Q: Two sequences to begin with. The target is a bacterial toxin, or possibly one domain of it: MKNFEWNEEKNKWLRERRDISFEEIAFYIENGGLLDTYKHPNQDRYHRQSIFVVRTDSYMYIVPYLEEESYYFLKTIIPHSRAKKRYSEGGK
The binder is an antibody Fv, a heavy and a light variable domain, each numbered straight along its own chain: VH: QVQLQESGPGLVKPSETLSLTCAVSGYSSSGPSYLGWIRQPPGKGLEWIGSILGGLYTSYNPSLKSRVTISVDTSKNQFSLKLSSVTAADTAVYYCAGSGGYDLTFDNWGQGTLVTVSS VL: QSVLTQPPSVSAAPGQKVTISCSGSSSSTARLDISWYQQLPGTAPKLLIYDNSYRLSGIPDRFSGSKSGTSATLGITGLQTGDEADYYCGTETGSEELVFGGGTKLEIK
Where does the starting antibody sit?

A: On a face of the toxin that mixes positive charge with greasy patches. The light chain covers Glu9, Lys10, Trp13 and Arg18 with its third loop, and Arg45, His47 and Arg48 with Tyr50 and its second loop. The heavy chain's third loop lies over His40, Ile51, Pro64 and Ile78, while its second loop reaches Arg18 and Pro79. All of this, structures and verdicts on binding alike, is computed; nothing here has been measured in a laboratory.

Q: Start with the light chain: glutamine in place of Tyr50. This framework tyrosine packs against the toxin's Arg45 and hydrogen-bonds to its backbone. Does the change weaken binding?

A: No, predicted binding looks unaffected, so the starting design remains the baseline. Gln50 keeps the bond to the backbone of Arg45 and rests on the toxin's Tyr46 instead. Glutamine is polar enough to preserve the hydrogen bond, which probably makes up for the lost ring.

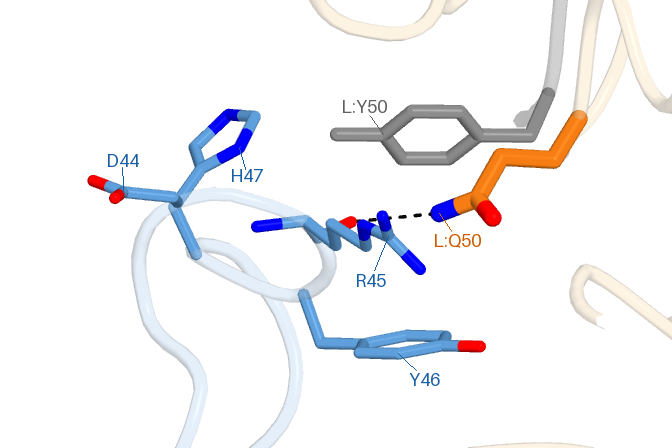
Tyr50 of the light chain (gray) and the glutamine replacing it (orange), with the toxin's Asp44, Arg45, Tyr46 and His47 in blue. Throughout, dashed lines are the polar contacts of just the one model drawn; the text follows the consensus of the predictions, so the two can differ.

Q: Next, leucine in place of light Glu96. The glutamate, in the third loop, forms salt bridges with the toxin's Lys10 and Arg18 and packs on Lys10 and Trp13. Up, down, or flat?

A: Down, and by a large margin in the prediction. The model no longer settles on a dependable placement for the antibody, so no new contacts can be read. The likely reason is charge: leucine cannot pair with two basic residues. Glu96 stays.

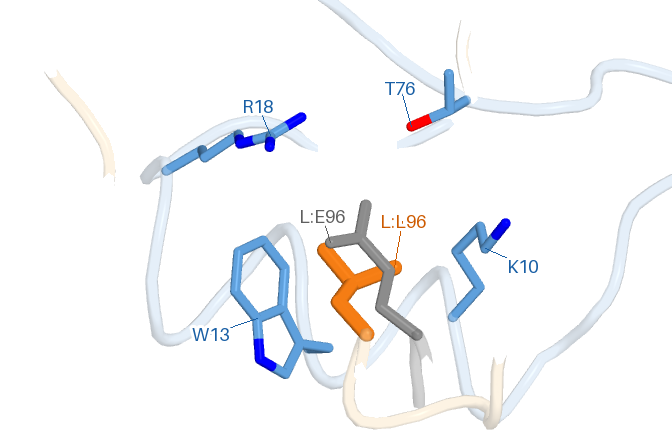
Light-chain Glu96 and its leucine replacement, near the toxin's Lys10, Trp13, Arg18 and Thr76.

Q: Would tryptophan in place of light Leu56 make the binder better? That second-loop leucine packs on the toxin's Arg45.

A: Probably not; by prediction it looks unchanged, and the baseline stands. Trp56 covers both Arg45 and Tyr46, but heavy Asp107 loses its packing and its salt bridge with Arg45. The larger ring's extra contact may simply be cancelled by that lost charge pair.

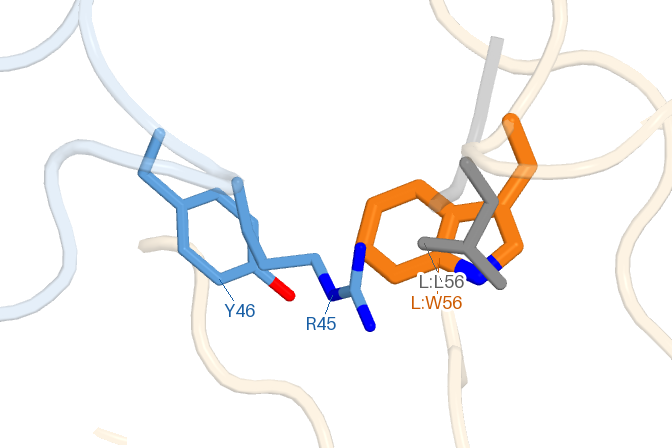
Light-chain Leu56 and its tryptophan replacement, beside the toxin's Arg45 and Tyr46.

Q: Now three heavy-chain changes together: asparagine in place of Gly54, proline in place of Tyr57, and glutamate in place of Gly100. Gly54 has no steady contact, Tyr57 packs on the toxin's Arg18 and Pro79, and Gly100 bonds through its backbone to His40. Is binding better afterwards, or not?

A: Not better; the prediction is unchanged, and none of the three is kept. Asn54 only grazes Ile78 and Pro79, and Pro57 touches nothing steadily. Glu100 keeps the backbone bond to His40, adds a hydrogen bond to Asn42 and packs on Tyr46. New polar contact in the third loop perhaps offsets the lost tyrosine, but the variant cannot separate the three effects.

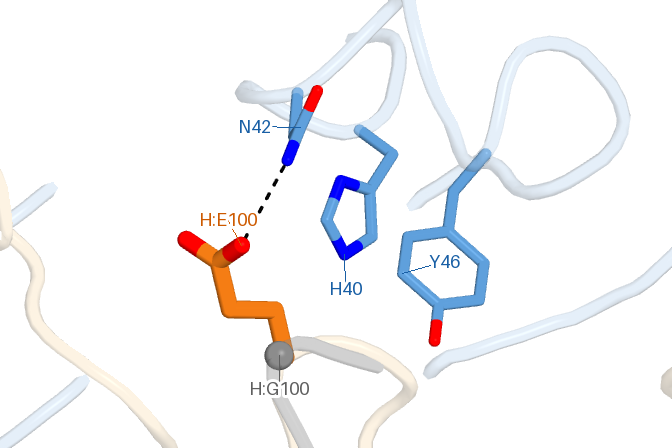
Heavy-chain Gly100 and its glutamate replacement, with the toxin's His40, Asn42 and Tyr46.

Q: A pair next: asparagine in place of heavy Ser33, in the first loop, and phenylalanine in place of light Gly94, in the third. Ser33 has no steady contact, and Gly94 only skims Asn7, Glu9, Lys10 and Trp13 of the toxin. Does this variant retain, exceed, or fall short of the baseline's binding?

A: It is predicted to exceed it, so both changes join the baseline. Phe94 packs on Asn7, Glu9 and Lys10, and its backbone bonds to Lys10. Asn33 still touches nothing steadily. The contacts suggest that the gain comes from the aromatic ring filling space glycine left open, though the two changes were never tested apart.

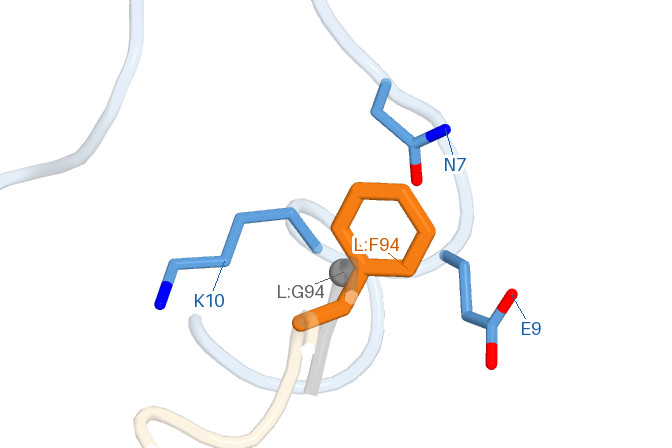
Light-chain Gly94 and its phenylalanine replacement, with the toxin's Asn7, Glu9 and Lys10.

Q: Back to light Leu56, still packed on the toxin's Arg45, this time with phenylalanine in its place. Should that variant be considered a downgrade?

A: No, the prediction makes it essentially a lateral move, and leucine stays. Phe56 packs on Arg45 just as leucine does. Elsewhere, heavy Asp103 gains a hydrogen bond to Tyr46, while heavy Gly100 loses its backbone bond to His40 and light Phe94 loses its own to Lys10. One greasy side chain replaces another, which fits a level result.

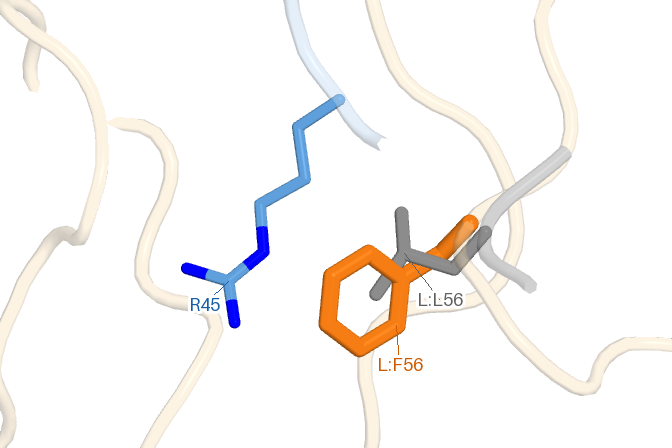
Light-chain Leu56 and its phenylalanine replacement, beside the toxin's Arg45, with the old binder laid onto the new pose.

Q: Take light Glu96 again, with arginine in its place. In the baseline it has salt bridges to the toxin's Lys10 and Arg18 and packs on Trp13. Does the change weaken binding?

A: Yes, severely, according to the prediction. Once more the model finds no placement it can trust, so the new contacts are unknown. Arginine puts a positive charge where two others already sit, and repulsion is the likely cause. The glutamate is retained.

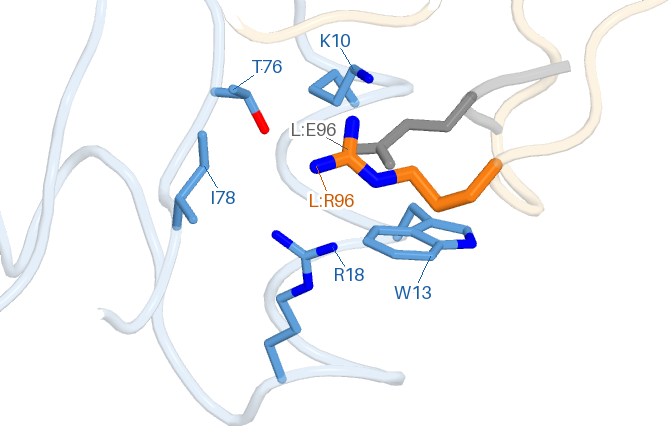
Light-chain Glu96 and its arginine replacement, near the toxin's Lys10, Trp13, Arg18, Thr76 and Ile78.

Q: Three changes at once: proline in place of heavy Leu56, glutamine in place of light Asp33, and arginine in place of light Ser95. Leu56 brushes the toxin's Pro79, Asp33 lies near Lys75, and Ser95 packs on Trp13. Up, down, or flat?

A: Flat, as predicted, so the baseline keeps its original residues. Pro56 and Gln33 have no steady contact, while Arg95 still packs on Trp13. Two of these positions had little contact to lose and the third keeps its partner, which probably explains the result.

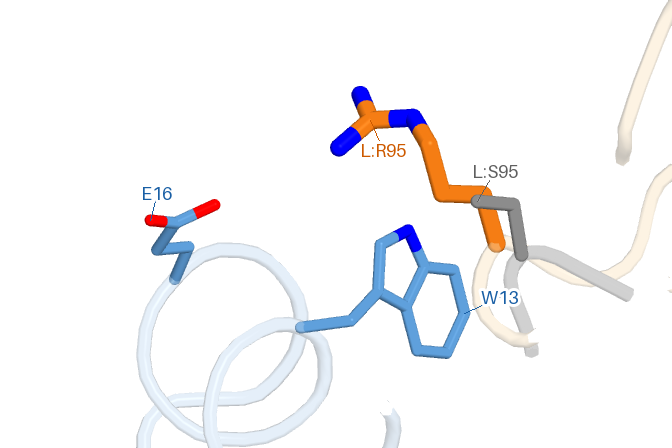
Light-chain Ser95 and its arginine replacement, with the toxin's Trp13 and Glu16.

Q: Would glutamine in place of heavy Tyr102, together with alanine in place of light Tyr54, make the binder better? Tyr102, in the third loop, packs on the toxin's His40, Gln49, Ser50, Ile51 and Pro64. Tyr54, in the second, packs on His47 and Arg48 and hydrogen-bonds to Arg48.

A: Probably not; it looks worse in the prediction, and both tyrosines stay. Gln102 holds on only to Ile51 and Pro64, and Ala54 reaches nothing steadily. Losing two aromatic rings likely costs contact area, but the pair does not show which loss matters more.

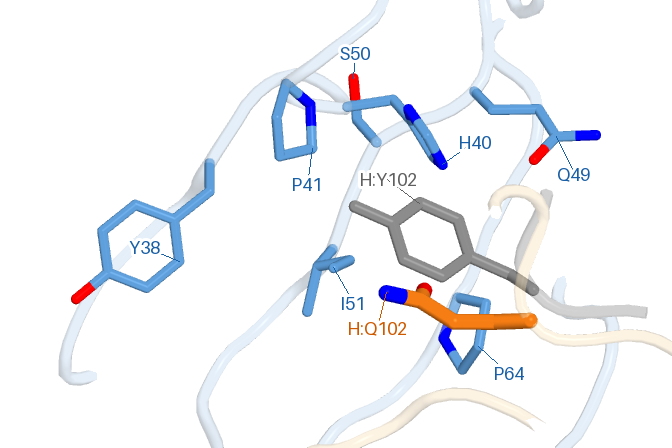
Heavy-chain Tyr102 and its glutamine replacement, with the toxin's Tyr38, His40, Pro41, Gln49, Ser50, Ile51 and Pro64.

Q: Asparagine in place of heavy Gly54 now comes alone. The glycine, in the second loop, makes no steady contact. Is binding better after the change, or not?

A: Better, yes, and by a wide margin in the prediction, so Asn54 joins the baseline. Yet the new side chain merely grazes the toxin's Ile78. The antibody's pose shifts: heavy Gly100 and Gly101 gain backbone bonds to Tyr46 and Asp103 gains one to Gln49, while Tyr57 leaves Arg18 and Tyr102 leaves His40. The benefit may come through that shift; Asn54's own contacts don't account for it.

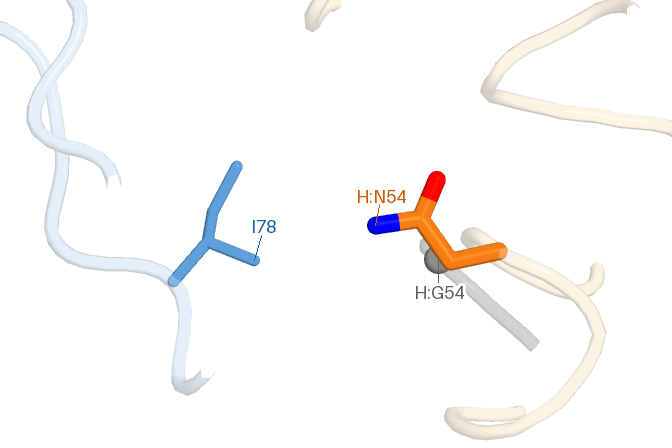
Heavy-chain Gly54 and its asparagine replacement, near the toxin's Ile78.

Q: Another trio: serine in place of heavy Asp103, isoleucine in place of light Leu56, and methionine in place of light Ser95. Asp103 hydrogen-bonds to the toxin's Gln49, Leu56 lightly touches Arg45, and Ser95 packs on Trp13. Does the variant retain, exceed, or fall short of the baseline?

A: It is predicted to fall short, and all three are dropped. Ser103 has no steady contact. Ile56 packs on Arg45 and Tyr46, and Met95 remains on Trp13. The pose moves again, and the backbone bonds from heavy Gly100 and Gly101 to Tyr46, and from Tyr102 to Gln49, disappear. Those lost hydrogen bonds fit the decline, but no single change can be blamed.

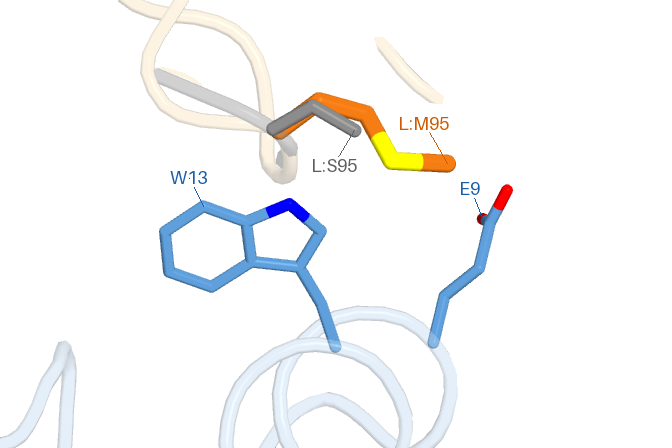
Light-chain Ser95 and its methionine replacement, with the toxin's Glu9 and Trp13.

Q: Consider serine in place of heavy Gly100 with alanine in place of light Asp51. Gly100's backbone bonds to the toxin's His40 and Tyr46; Asp51 packs on Arg48 and forms a salt bridge with it. Is this a downgrade?

A: Yes, a steep one by prediction, so neither is adopted. Ser100 keeps the bond to His40 but not the one to Tyr46, and Ala51 touches nothing steadily. The pose shifts as well, bringing heavy Pro32 onto Ile62 and Ile78. Alanine cannot replace Asp51's charge opposite Arg48, a likely part of the loss, though the serine's share is unknown.

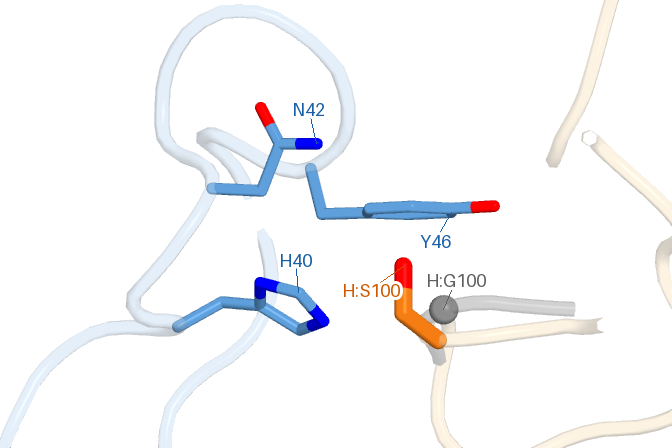
Heavy-chain Gly100 and its serine replacement, with the toxin's His40, Asn42 and Tyr46.

Q: Does arginine in place of heavy Gly101 weaken binding? This third-loop glycine bonds through its backbone to the toxin's Tyr46.

A: Yes, it is predicted to, and glycine stays. Arg101 packs on Tyr46 and Gln49, but the backbone bond is gone. So are Gly100's bond to Tyr46, Asp103's to Gln49, and light Tyr50's to the backbone of Arg45. A bulky side chain where there was none probably disturbs its neighbours.

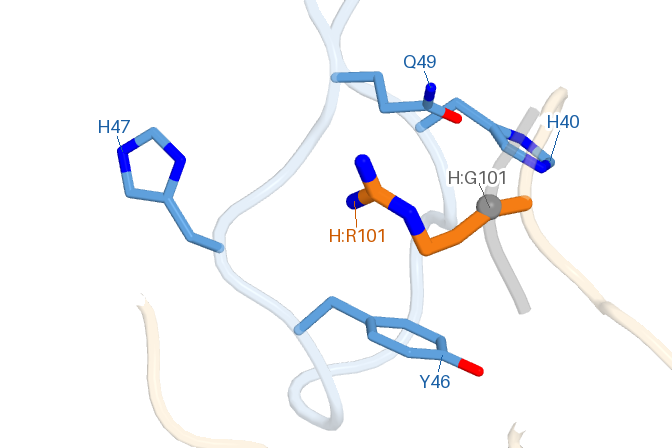
Heavy-chain Gly101 and its arginine replacement, with the toxin's His40, Tyr46, His47 and Gln49.

Q: Three heavy-chain changes: glutamate in place of Leu56, isoleucine in place of Tyr57, and threonine in place of Ser99. Leu56 has no steady contact, Tyr57 packs on the toxin's Pro79, and Ser99 grazes Tyr46. Up, down, or flat?

A: Up, in the prediction, and all three enter the baseline. Glu56 hydrogen-bonds to Ser81, Ile57 still packs on Pro79, and Thr99 hydrogen-bonds to Tyr46. Gly101's backbone bond to Tyr46 and Asp103's bond to Gln49 are lost. The new polar contacts plausibly outweigh those losses, but the credit belongs to the group.

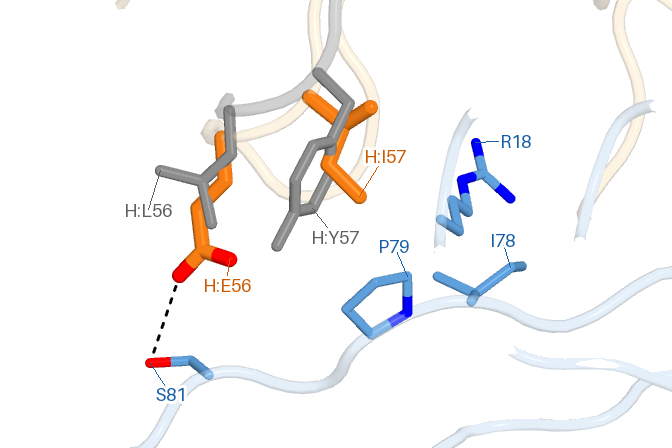
Heavy-chain Leu56 and Tyr57 with their glutamate and isoleucine replacements, near the toxin's Arg18, Ile78, Pro79 and Ser81.

Q: Would lysine in place of light Ser57 make the binder better? The serine, in the second loop, just reaches the toxin's Asp44.

A: Probably not; the predicted binding looks unchanged, and serine remains. Lys57 does form a salt bridge with Asp44. Perhaps the cost of stripping water from both charges cancels its benefit.

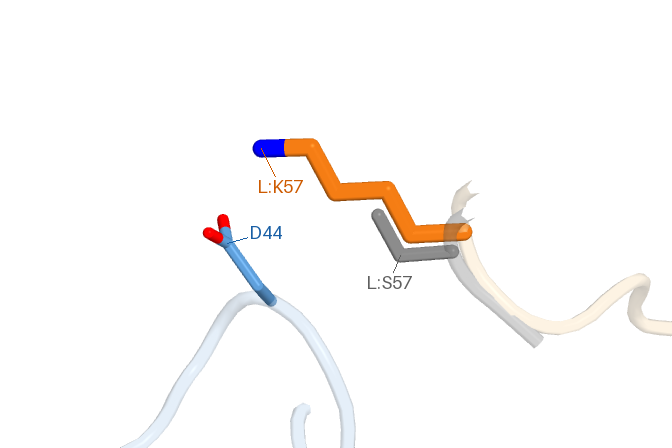
Light-chain Ser57 and its lysine replacement, beside the toxin's Asp44.

Q: One more at heavy Gly101: isoleucine in its place. The glycine now sits lightly against the toxin's His40, Tyr46 and Gln49. Is binding better, or not?

A: Not. It's much worse by prediction, and the baseline keeps glycine. Ile101 packs on His40 and Tyr46, yet Thr99 and Gly100 both lose their hydrogen bonds to Tyr46, and light Asp51 no longer packs on Arg48. As with arginine, added bulk here seems to cost more than its own contacts return.

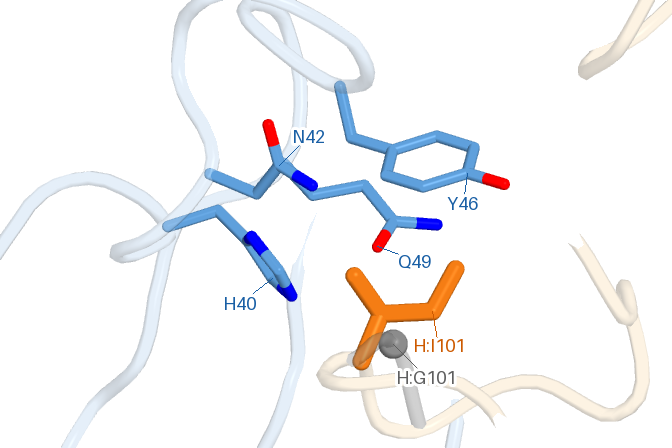
Heavy-chain Gly101 and its isoleucine replacement, with the toxin's His40, Asn42, Tyr46 and Gln49.

Q: Which design is best overall, then?

A: The baseline as it now stands, predicted to bind far better than the starting antibody. It carries Asn33, Asn54, Glu56, Ile57 and Thr99 in the heavy chain and Phe94 in the light chain: VH: QVQLQESGPGLVKPSETLSLTCAVSGYSSSGPNYLGWIRQPPGKGLEWIGSILNGEITSYNPSLKSRVTISVDTSKNQFSLKLSSVTAADTAVYYCAGTGGYDLTFDNWGQGTLVTVSS VL: QSVLTQPPSVSAAPGQKVTISCSGSSSSTARLDISWYQQLPGTAPKLLIYDNSYRLSGIPDRFSGSKSGTSATLGITGLQTGDEADYYCGTETFSEELVFGGGTKLEIK

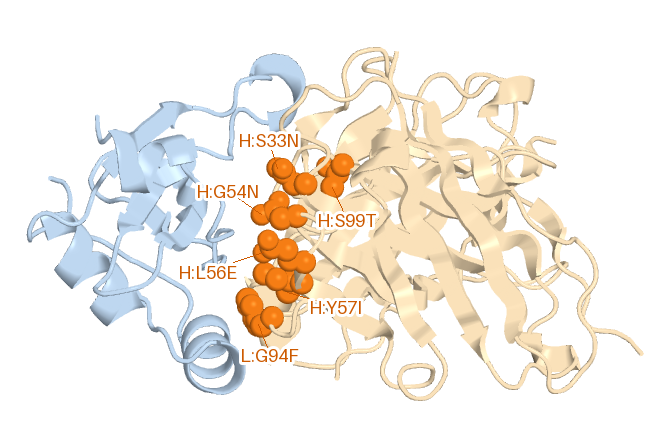
The whole final complex, toxin in pale blue and antibody in pale orange, with the side chains that differ from the start as orange spheres.

Q: What does this toxin want from a binder?

A: Above all, the predictions favor negative charge facing its basic residues. Light Glu96, between Lys10 and Arg18, is the clearest case: neither a greasy nor a positive replacement is tolerated. Light Asp51 opposite Arg48 looks similar, though it was only changed alongside Gly100.

They also favor aromatic side chains: light Phe94 over Asn7, Glu9 and Lys10, light Tyr54 over His47 and Arg48, and heavy Tyr102 over the greasy patch of Ile51, Ile62, Pro64 and Ile78. Each of these was tested only in company, so their separate worth is uncertain.

Heavy position 101 should stay glycine, since both larger residues tried there do harm. Heavy Asn54 helps strongly on its own, for reasons its contacts leave unclear, and it showed no net gain when first bundled with other changes. Glu56, Ile57 and Thr99 are favored as a set, placing polar groups near Ser81 and Tyr46 and a greasy one on Pro79.

Light positions 50 and 56 are forgiving: glutamine serves at the first, and larger aromatics at the second change little. What to avoid is bulk at heavy 101, lost or reversed charge at light 96, and the assumption that any new contact, even a salt bridge like Lys57's with Asp44, must improve binding.